# Mutating an antibody Fv against human PPT2

The antibody covered a largely helical patch of the human lysosomal thioesterase PPT2, where aromatic and aliphatic side chains lay among charged ones. Every structure and binding effect described here was predicted by computation, and none was measured at the bench.

Target sequence: SYKPVIVVHGLFDSSYSFRHLLEYINETHPGTVVTVLDLFDGRESLRPLWEQVQGFREAVVPIMAKAPQGVHLICYSQGGLVCRALLSVMDDHNVDSFISLSSPQMGQYGDTDYLKWLFPTSMRSNLYRICYSPWGQEFSICNYWHDPHHDDLYLNASSFLALINGERDHPNATVWRKNFLRVGHLVLIGGPDDGVITPWQSSFFGFYDANETVLEMEEQLVYLRDSFGLKTLLARGAIVRCPMAGISHTAWHSNRTLYETCIEPWLS

Starting Fv: VH: QVQLVQSGAEVKKPGSSVKVSCKASGGTFSSYAISWVRQAPGQGLEYLGYIIPIFGTANYNEKFKGRVTITADKSTSTAYMELSSLRSEDTAVYYCARVGYDSYGYEPFDYWGQGTMVTVSS VL: DVVMTQSPLSLPVTLGQPASISCRSSQSLVYTDGNTYLYWFQQRPGQSPRRLIYKVSNRDSGVPDRFSGSGSGTDFTLKISRVEAEDVGVYYCMQGTHWPYTFGQGTKLEIK

Predicted starting complex, target first:
């Protein structure tokens, strides 16, 4: 029998978005228990990410307790950040595959077509003024906004991303790294045609330097310092990179070829 | 300069609702946070919540969640606070106040509206 | 919620004399960015509040230099070096570090 699967949705999202993913899992892994967590739906996904982590933690504990052999996480978009923080704060998680489905793991610096209904004018060069304050950090988008032209403000004001990346000193950083390293596999999924995650390489722990040139995961300080375990995981052969072109942000969980190529092999 | 002009005084019956407006001029409205603060007669200041209009959503003091709704209309540069199920203890002056920003982030309450007296009586 | 406690609540002062208002928070007001989001407001009789001091010690434009703020962590002070008749009113501290943001009870300054 297959390990249970837990699904965590993204910004302005709900459990309904994953109906096709559920169909694919049922076809290839019949009998698998899949739980799509129905928390922080729609506008509630703008709540602070630490609040979301706490709520999702409470929901996953009984599922993990019933599955001592382990579980898998599939975490979409903003949900991938929630999941990574979850794996860091839980010293008793039993996650085998953490599948990060087009998540802004190194942050977001873009006002794309998908987000224009939220930001009716381009704000990416000015959003740091809102986000790097206590008032802004009360909204999830600001918790992972990463302006490469104001890195000093990011490092000092981020209440979430800079902490879970180990970019700012934190008394729990050693424990968080230890907990995260208990994951069996880290499966990174994303692609150049996503249209929302900016840069799209954020899904693979890449990000802009000050000139907006993308530096890959292995060029990032957090990797080189092994701040939360990326270098260790790569050395173990536990990181799987699965880029796929031609998929828009809202289609990652409803594309059969993506599922068969990047997700299905990791649902043991 | 930034100016916040509020709607006029209201007299309301218990159980009804009131909606107070706050029209901003000057600056870039979409980049403000607009806060709502009230002051009962002879009492101190109490924070109800705030909205960042660019995000289109508000952050509420839990004490008032369920009764207060804070919205913004970017096209008219106007924020609104609606308080439902009014009680006599909701009698207060209701202020809007801007949280503006400089190069390094938001600064609270650099400008206040003139206040709107809401009286709840039978 | 962070409780902000002001002392004294009533402050009668002779014209020309100094005044000092204390504000204490139930938690540290130092934010992750190193800033301390502690503010002072003045409300003259019949008027809206007016910001005097932002981030502990920074005087707003147009605020006389006889007003000063100081403090750190959980303990903060507003001082008026020489009280003038126009200083009559209620003074509030406010914290903006921990949501929900909260005000002190107010200190009523009067000329005796």
């Amino acid at each position: 029998s297959y390990k249970p699967v837990i699904v965590v949705h993204g910004l302005f999202d709900s459990s309904y978005s994953f109906r096709h993913l559920l169909e694919y899992i049922n076809e290839t892994h019949p009998g698998t228990v899949v739980t799509v967590l129905d928390l922080f739906d729609g506008r509630e996904s703008l709540r602070p990410l630490w609040e979301q982590v706490q709520g999702f933690r409470e929901a996953v504990v009984p599922i993990m307790a019933k599955a001592p052999q382990g579980v898998h996480l599939i975490c979409y978009s903003q949900g991938g950040l929630v999941c990574r923080a979850l794996l860091s704060v839980m010293d008793d998680h039993n996650v085998d595959s953490f599948i990060s489905l087009s998540s802004p793991q190194m942050g977001q610096y873009g006002d794309t077509d998908y987000l224009k209904w939220l930001f009716p004018t381009s704000m990416r060069s000015n959003l740091y003024r809102i986000c790097y304050s206590p008032w802004g950090q009360e909204f999830s988008i600001c918790n992972y906004w990463h302006d490469p032209h104001h890195d000093d403000l990011y490092l000092n004001a981020s209440s979430f991303l800079a902490l879970i990346n180990g970019e700012r000193d934190h008394p729990n950083a050693t424990v968080w790294r230890k907990n995260f390293l208990r994951v069996g596999h880290l499966v990174l999924i994303g692609g150049p045609d996503d249209g929302v995650i900016t840069p799209w390489q954020s899904s693979f722990f890449g990000f802009y330097d000050a000139n907006e040139t993308v530096l890959e995961m292995e060029e990032q300080l957090v990797y080189l310092r092994d701040s939360f375990g990326l270098k260790t995981l790569l050395a173990r052969g536990a990181i799987v990179r699965c880029p796929m072109a031609g998929i828009s942000h809202t289609a990652w969980h409803s594309n059969r070829t993506l599922y068969e190529t990047c997700i299905e092999p990791w649902l043991s | 300069q930034v100016q916040l002009v509020q709607s006029g005084a209201e007299v309301k019956k218990p159980g009804s609702s009131v909606k107070v407006s706050c029209k901003a001029s000057g600056g870039t409205f979409s980049s403000y946070a607009i806060s709502w603060v009230r002051q009962a007669p002879g009492q101190g200041l109490e924070y109800l919540g705030y909205i960042i209009p660019i995000f289109g959503t508000a952050n509420y003091n839990e004490k008032f969640k369920g009764r207060v709704t804070i919205t913004a209309d970017k096209s008219t540069s106007t924020a609104y606070m609606e308080l439902s199920s009014l009680r006599s203890e909701d009698t207060a002056v209701y202020y809007c106040a801007r949280v503006g920003y400089d190069s390094y982030g938001y600064e609270p309450f650099d400008y206040w509206g003139q206040g709107t007296m809401v009286t709840v009586s039978s | 919620d962070v409780v902000m406690t002001q002392s004294p609540l009533s402050l009668p002062v002779t014209l020309g004399q100094p005044a000092s208002i204390s504000c204490r928070s139930s938690q540290s007001l130092v934010y992750t960015d190193g800033n301390t989001y502690l503010y002072w407001f003045q409300q003259r009789p019949g008027q809206s509040p007016r910001r005097l001091i932002y981030k502990v010690s920074n005087r707003d434009s147009g605020v006389p230099d006889r007003f000063s703020g100081s403090g750190s962590g959980t303990d903060f002070t507003l001082k008026i070096s020489r009280v003038e008749a126009e200083d009559v009113g209620v003074y509030y501290c406010m914290q903006g570090t921990h949501w929900p943001y909260t005000f002190g009870q107010g200190t009523k300054l009067e000329i005796k």

Numbering ran sequentially along each chain, without an antibody scheme. At the start, both antibody chains surrounded target Trp135. Heavy CDR-H2 covered target Phe139 and nearby nonpolar residues, while light CDR-L1 reached target Pro134 and Asn156.

## Candidate 1: heavy Y101E

Heavy Tyr101 in CDR-H3 had rested against target Arg129. With glutamate there, computed binding went down, and the starting Fv remained the working design. The glutamate touched target Trp135 instead of pairing with the arginine, while heavy Val99 and Pro108 lost that tryptophan. The aromatic ring had probably helped seat the loop.

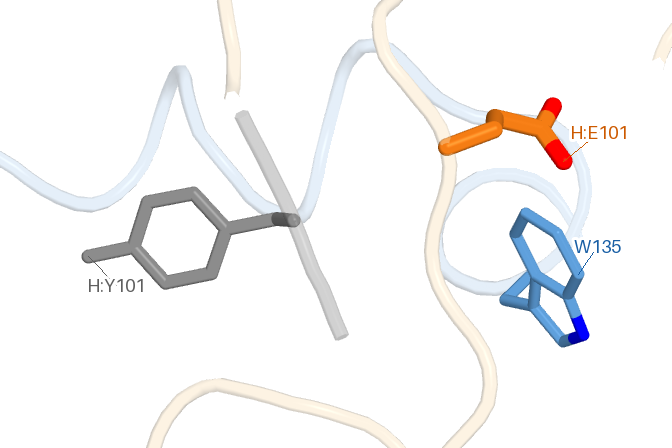
Heavy Y101E is shown by target Trp135, with the old binder overlaid on the new pose (old side chain gray, new orange, target blue). In every panel, a dashed line is a polar contact in that particular model; the text goes by what most predictions agree on, which may be fewer bonds.

## Candidate 2: heavy S31D, light T32S and Y101F

Heavy Ser31 had grazed target Ile130, and light Thr32 had brushed target Asn156, Ala157 and Arg168. Light Tyr101 in CDR-L3 had touched target Trp135 and hydrogen-bonded to the Pro134 backbone. The candidate was a better predicted binder and became the working design.

Light Phe101 traded that bond for packing on both target rings, light Ser32 bonded to the target Asn156 backbone, and light Met94 reached target Trp135. Heavy Asp31 made only glancing contact. Nonpolar packing and the new bond plausibly helped, but no mutation was isolated.

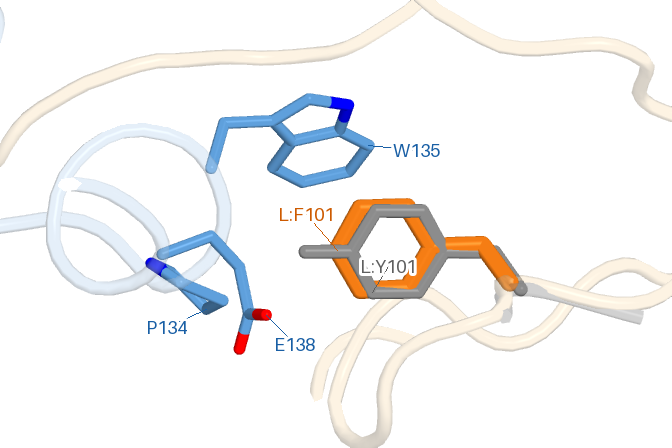
Light Y101F is shown with target Pro134, Trp135 and Glu138.

## Candidate 3: heavy D31S and A33V, light F101Y

In CDR-H1, heavy Asp31 had skimmed target Met123 and Ile130, while heavy Ala33 had no stable contact. Light Phe101 had lain against target Pro134 and Trp135. Computed binding fell sharply, and the mutations were dropped. Light Tyr101 recovered its backbone bond, and heavy Val33 met target Trp135. The branched valine may have crowded the tryptophan, adding to any cost of the reversions.

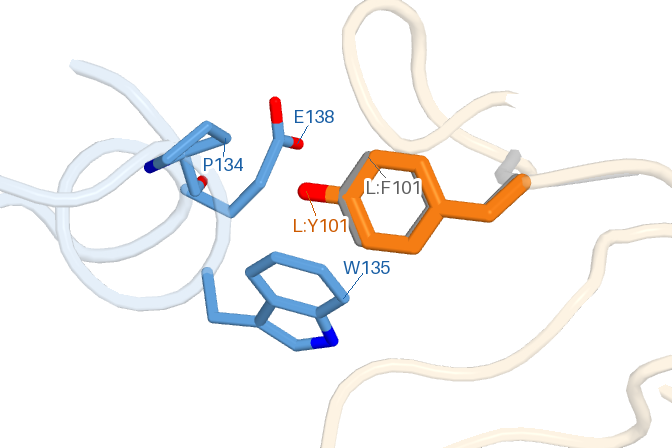
Light F101Y appears beside target Pro134, Trp135 and Glu138.

## Candidate 4: heavy D31H, light F101Y

These mutations replaced heavy Asp31, near target Met123, and light Phe101, on target Pro134 and Trp135. The result was a poorer predicted binder and was not kept. Heavy His31 packed against target Met123, and light Tyr101 bonded to the target backbone at Pro134 and Trp135. Those bonds perhaps failed to repay the cost of burying a hydroxyl, although losing the aspartate could also have mattered.

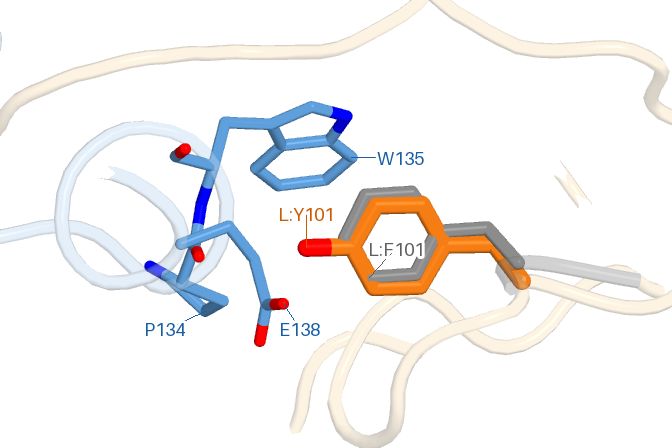
Target Pro134, Trp135 and Glu138 are drawn around light F101Y.

## Candidate 5: heavy Y101W and G105Q

Heavy Tyr101 had contacted target Arg129, whereas heavy Gly105 had no steady partner. Computed binding held about level, so the working design stayed. Heavy Trp101 spanned target Arg129 and Ile130, and heavy Gln105 bonded to the target Tyr132 backbone. Packing lost at target Met123 and Ser133 may have offset these gains.

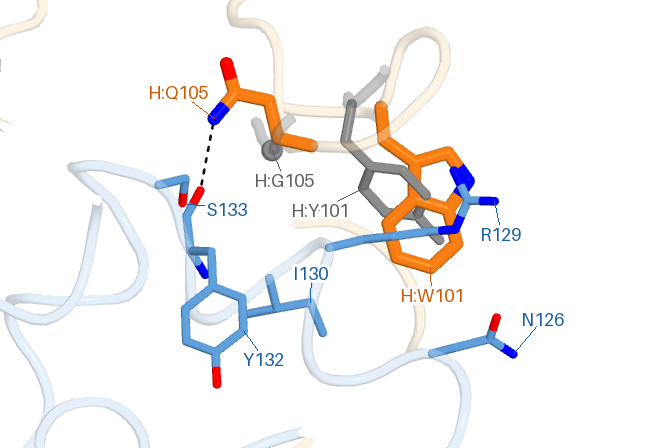
Heavy Y101W and G105Q are shown with target Arg129, Ile130, Tyr132 and Ser133.

## Candidate 6: heavy S30L and G105E, light Y31D and Y37L

Heavy Ser30 had touched target Phe119, heavy Gly105 had been free, and both light tyrosines had flanked target Pro134. This was a far poorer predicted binder and was discarded. No reliable pose emerged, so new contacts could not be read. Removing the aromatic rings around the proline was a plausible but unproven cause.

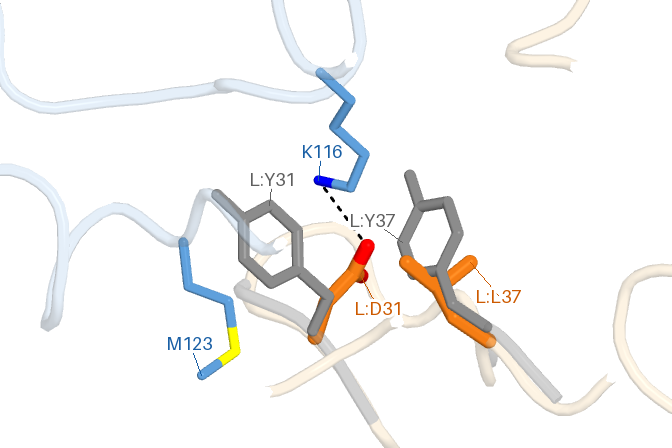
Light Y31D and Y37L are shown with target Lys116 and Met123, the old binder overlaid on the new pose.

## Candidate 7: heavy D31S, light W99T and F101Y

Light Trp99 in CDR-L3 had leaned on target Glu138, light Phe101 had covered target Pro134 and Trp135, and heavy Asp31 had grazed target Met123 and Ile130. Computed binding dropped steeply, leaving the working design unchanged. Heavy Ser31 met target Phe119, but light Thr99 scarcely reached the glutamate, and heavy Tyr47 and light Met94 lost target Trp135. Losing the bulky indole may have loosened this region, though the reversions confounded that reading.

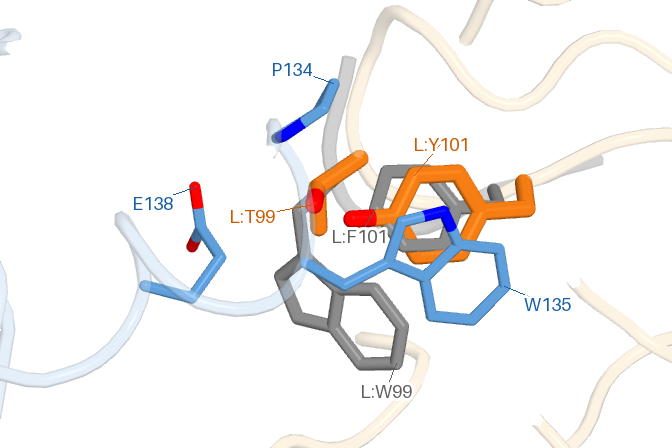
Light W99T and F101Y appear with target Pro134, Trp135 and Glu138.

## Candidate 8: heavy V99G, G100S and S103D, light H98K

Of these CDR-H3 and CDR-L3 residues, only heavy Val99 had steadily touched the target, at Trp135. Computed binding went up, and all four mutations entered the working design. None of the new residues made lasting contact, although heavy Thr57 gained target Arg43. The contacts did not explain the gain, which may have reflected a change in loop shape.

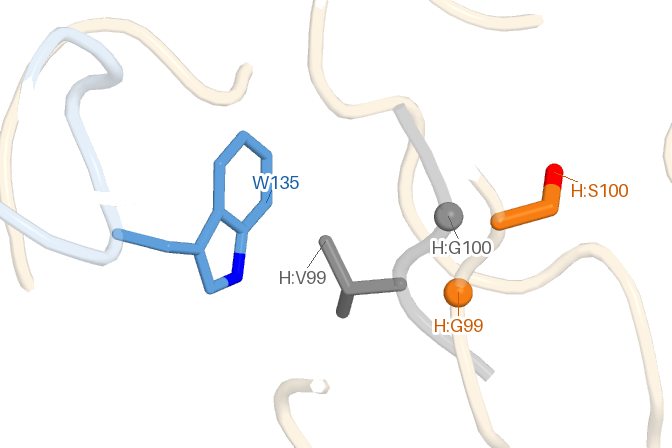
Heavy V99G and G100S are shown near target Trp135.

## Candidate 9: heavy G105E, light F101L

Heavy Gly105 had brushed target Arg129, and light Phe101 had pressed on target Pro134 and Trp135. The pair gave a poorer predicted binder and was set aside. Heavy Glu105 found no partner, light Leu101 lost the proline, and heavy Tyr47 lost its bond to target Trp135. A new salt bridge between heavy Asp31 and target Arg129 apparently did not compensate. Either mutation could have been responsible.

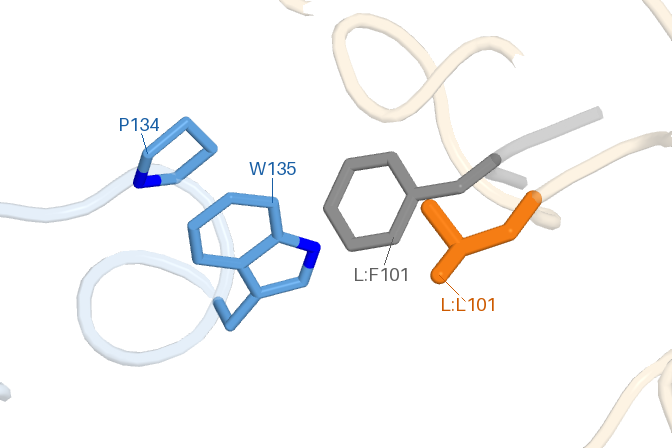
Light F101L is drawn beside target Pro134 and Trp135.

## Candidate 10: heavy N59R, E62Q and D103S

Heavy Asn59 in CDR-H2 had hydrogen-bonded to target Arg47 and Glu138 and touched Phe139. The other two residues had no stable contacts. Computed binding barely moved, and nothing was carried forward. Heavy Arg59 formed salt bridges with target Glu51 and Glu138 but approached target Arg47, whose like charge may have cancelled the benefit.

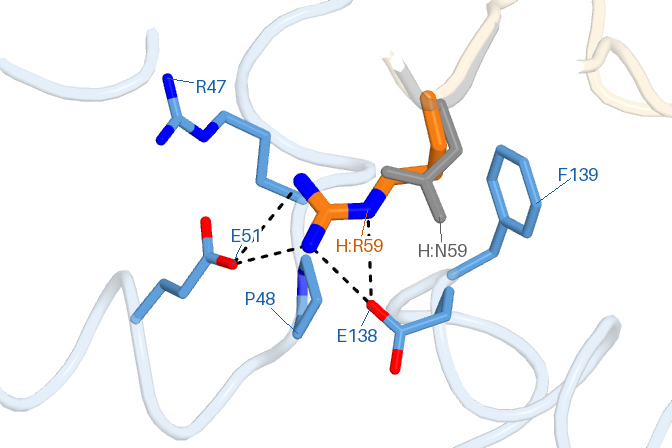
Heavy N59R is shown among target Arg47, Pro48, Glu51, Glu138 and Phe139.

## Candidate 11: heavy T57G, N59R and Y104T

Heavy Thr57 in CDR-H2 had sat against target Arg43, Leu46 and Phe139. Heavy Asn59 had linked target Arg47 and Glu138, while heavy Tyr104 had no steady partner. A slightly better predicted binder resulted and became the working design. Heavy Arg59 made the same salt bridges, heavy Gly57 only skimmed the threonine's partners, and heavy Thr104 stayed free. Glycine may have let the loop accommodate arginine, but the small gain could not be assigned.

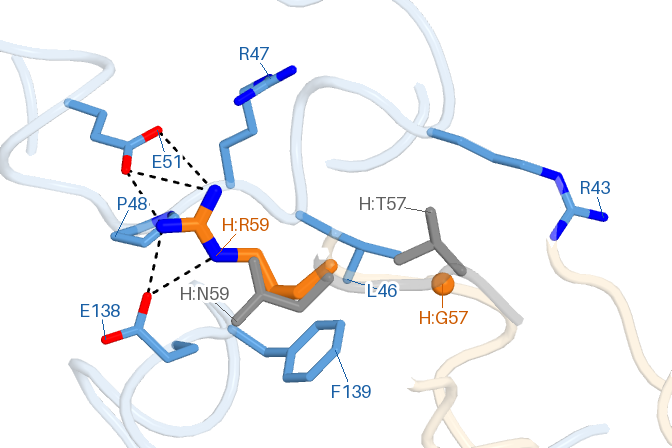
Heavy T57G and N59R appear with target Arg43, Leu46, Arg47, Glu51, Glu138 and Phe139.

## Candidate 12: light F101V

Light Phe101, lying on target Pro134 and Trp135, was mutated alone. Computed binding went down slightly, so phenylalanine stayed. Valine hardly reached the tryptophan, and heavy Ala33 and Tyr47 lost their contacts with it. The smaller side chain probably underfilled the site, with new packing by light Tyr37 perhaps softening the loss.

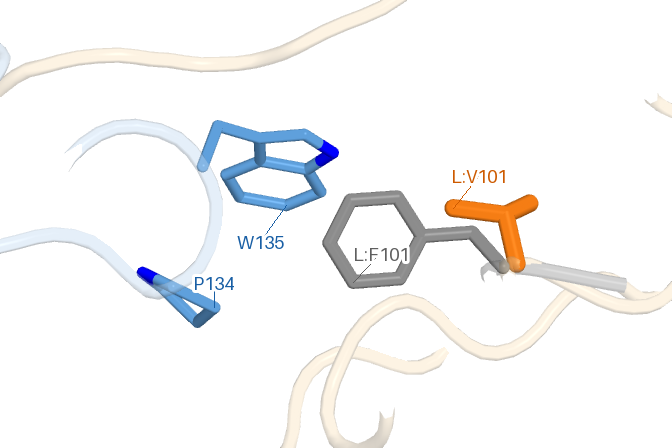
Light F101V is shown with target Pro134 and Trp135.

## Candidate 13: heavy E62Q and D103S

Neither heavy Glu62 in the framework nor heavy Asp103 in CDR-H3 had steadily engaged the target. Predicted binding was essentially unchanged, and the working design stood. The replacements also lacked partners, suggesting that these charges mattered little.

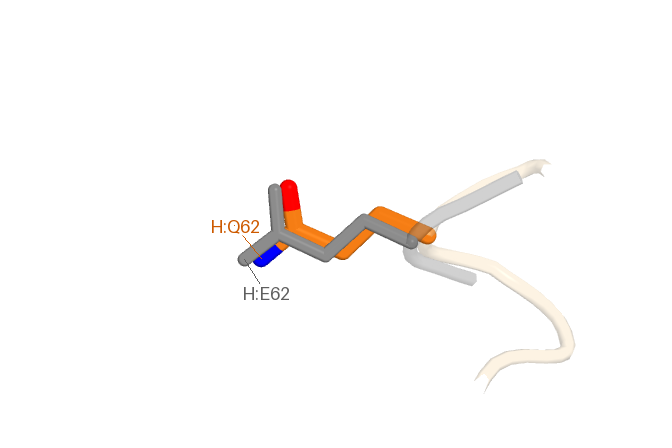
Heavy E62Q is shown with no target residue near enough to draw.

## Candidate 14: heavy G57T, D103S and P108A

Heavy Gly57 had grazed target Arg43, Leu46 and Phe139, heavy Asp103 had been free, and heavy Pro108 had touched target Trp135. The candidate was a comparable predicted binder and was not adopted. Heavy Thr57 regained target Leu46 and Phe139, and heavy Ala108 still reached the tryptophan. Packing lost at target Met123 and Leu127 may have balanced the restored contacts.

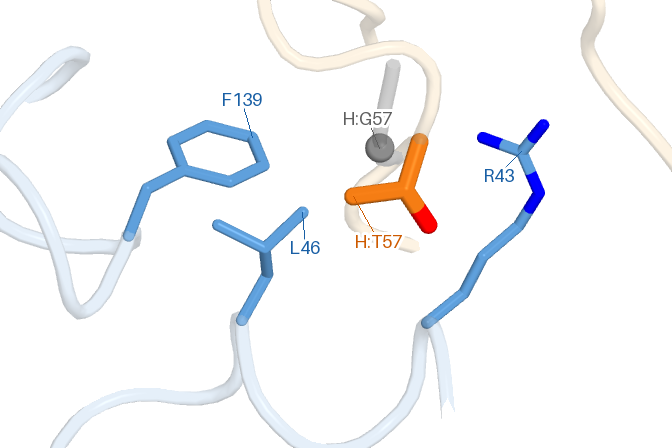
Heavy G57T is drawn with target Arg43, Leu46 and Phe139.

## Candidate 15: heavy I52M, light D33T

Heavy Ile52 in CDR-H2 had contacted target Ile130 and Phe139. Light Asp33 in CDR-L1 had lain on target Asn156 and Ala157, with a backbone bond to the former. Computed binding stayed about the same, and neither mutation was kept. Both replacements preserved the packing, which probably explained the tolerance. The backbone bond disappeared, while CDR-H3 gained others to target Arg129.

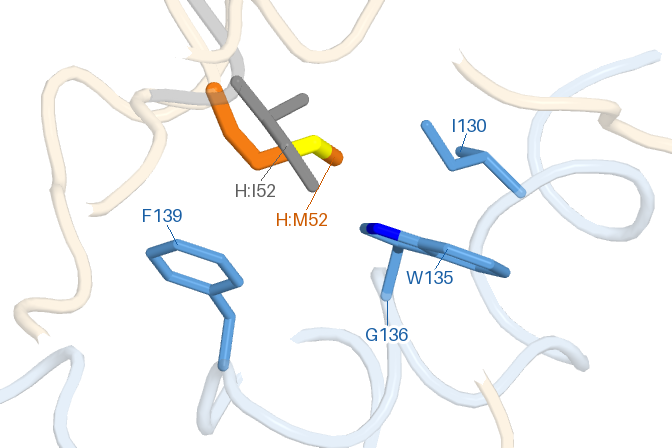
Heavy I52M appears with target Ile130, Trp135, Gly136 and Phe139.

## The mutations carried forward

Candidate 11 was the best design overall and a far better predicted binder than the start, with a confidently modelled interface. It carried heavy S31D, T57G, N59R, V99G, G100S, S103D and Y104T, plus light T32S, H98K and Y101F.

Final Fv: VH: QVQLVQSGAEVKKPGSSVKVSCKASGGTFSDYAISWVRQAPGQGLEYLGYIIPIFGGARYNEKFKGRVTITADKSTSTAYMELSSLRSEDTAVYYCARGSYDDTGYEPFDYWGQGTMVTVSS VL: DVVMTQSPLSLPVTLGQPASISCRSSQSLVYSDGNTYLYWFQQRPGQSPRRLIYKVSNRDSGVPDRFSGSGSGTDFTLKISRVEAEDVGVYYCMQGTKWPFTFGQGTKLEIK

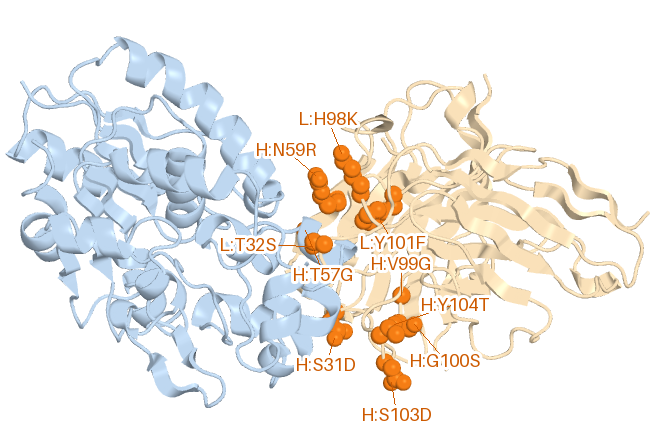
The final complex is shown with the target pale blue, the binder pale orange and the mutated side chains as orange spheres.

## What PPT2 wanted from a binder

The predictions favored a largely aromatic enclosure for target Pro134 and Trp135, built from heavy Tyr47, Tyr50 and Tyr106 and light Tyr31, Tyr37, Tyr39 and Phe101. Beside it, nonpolar heavy Ile52, Ile54 and Phe55 covered the target from Phe119 to Phe139. Aromatic side chains also suited heavy position 101, against target Arg129, and light position 99, against target Glu138.

At the polar edge, light Ser32 bonded to the target Asn156 backbone, and heavy position 59 accepted asparagine or arginine. Heavy positions 57, 62, 103 and 108 appeared tolerant.

The predictions disfavored glutamate at heavy 101 and, mildly, valine at light 101. Evidence from combined mutations also argued against tyrosine or leucine at light 101, valine at heavy 33, replacing heavy Asp31, and removing the rings at light 31, 37 or 99. Extra hydrogen bonds and salt bridges did not reliably raise computed binding.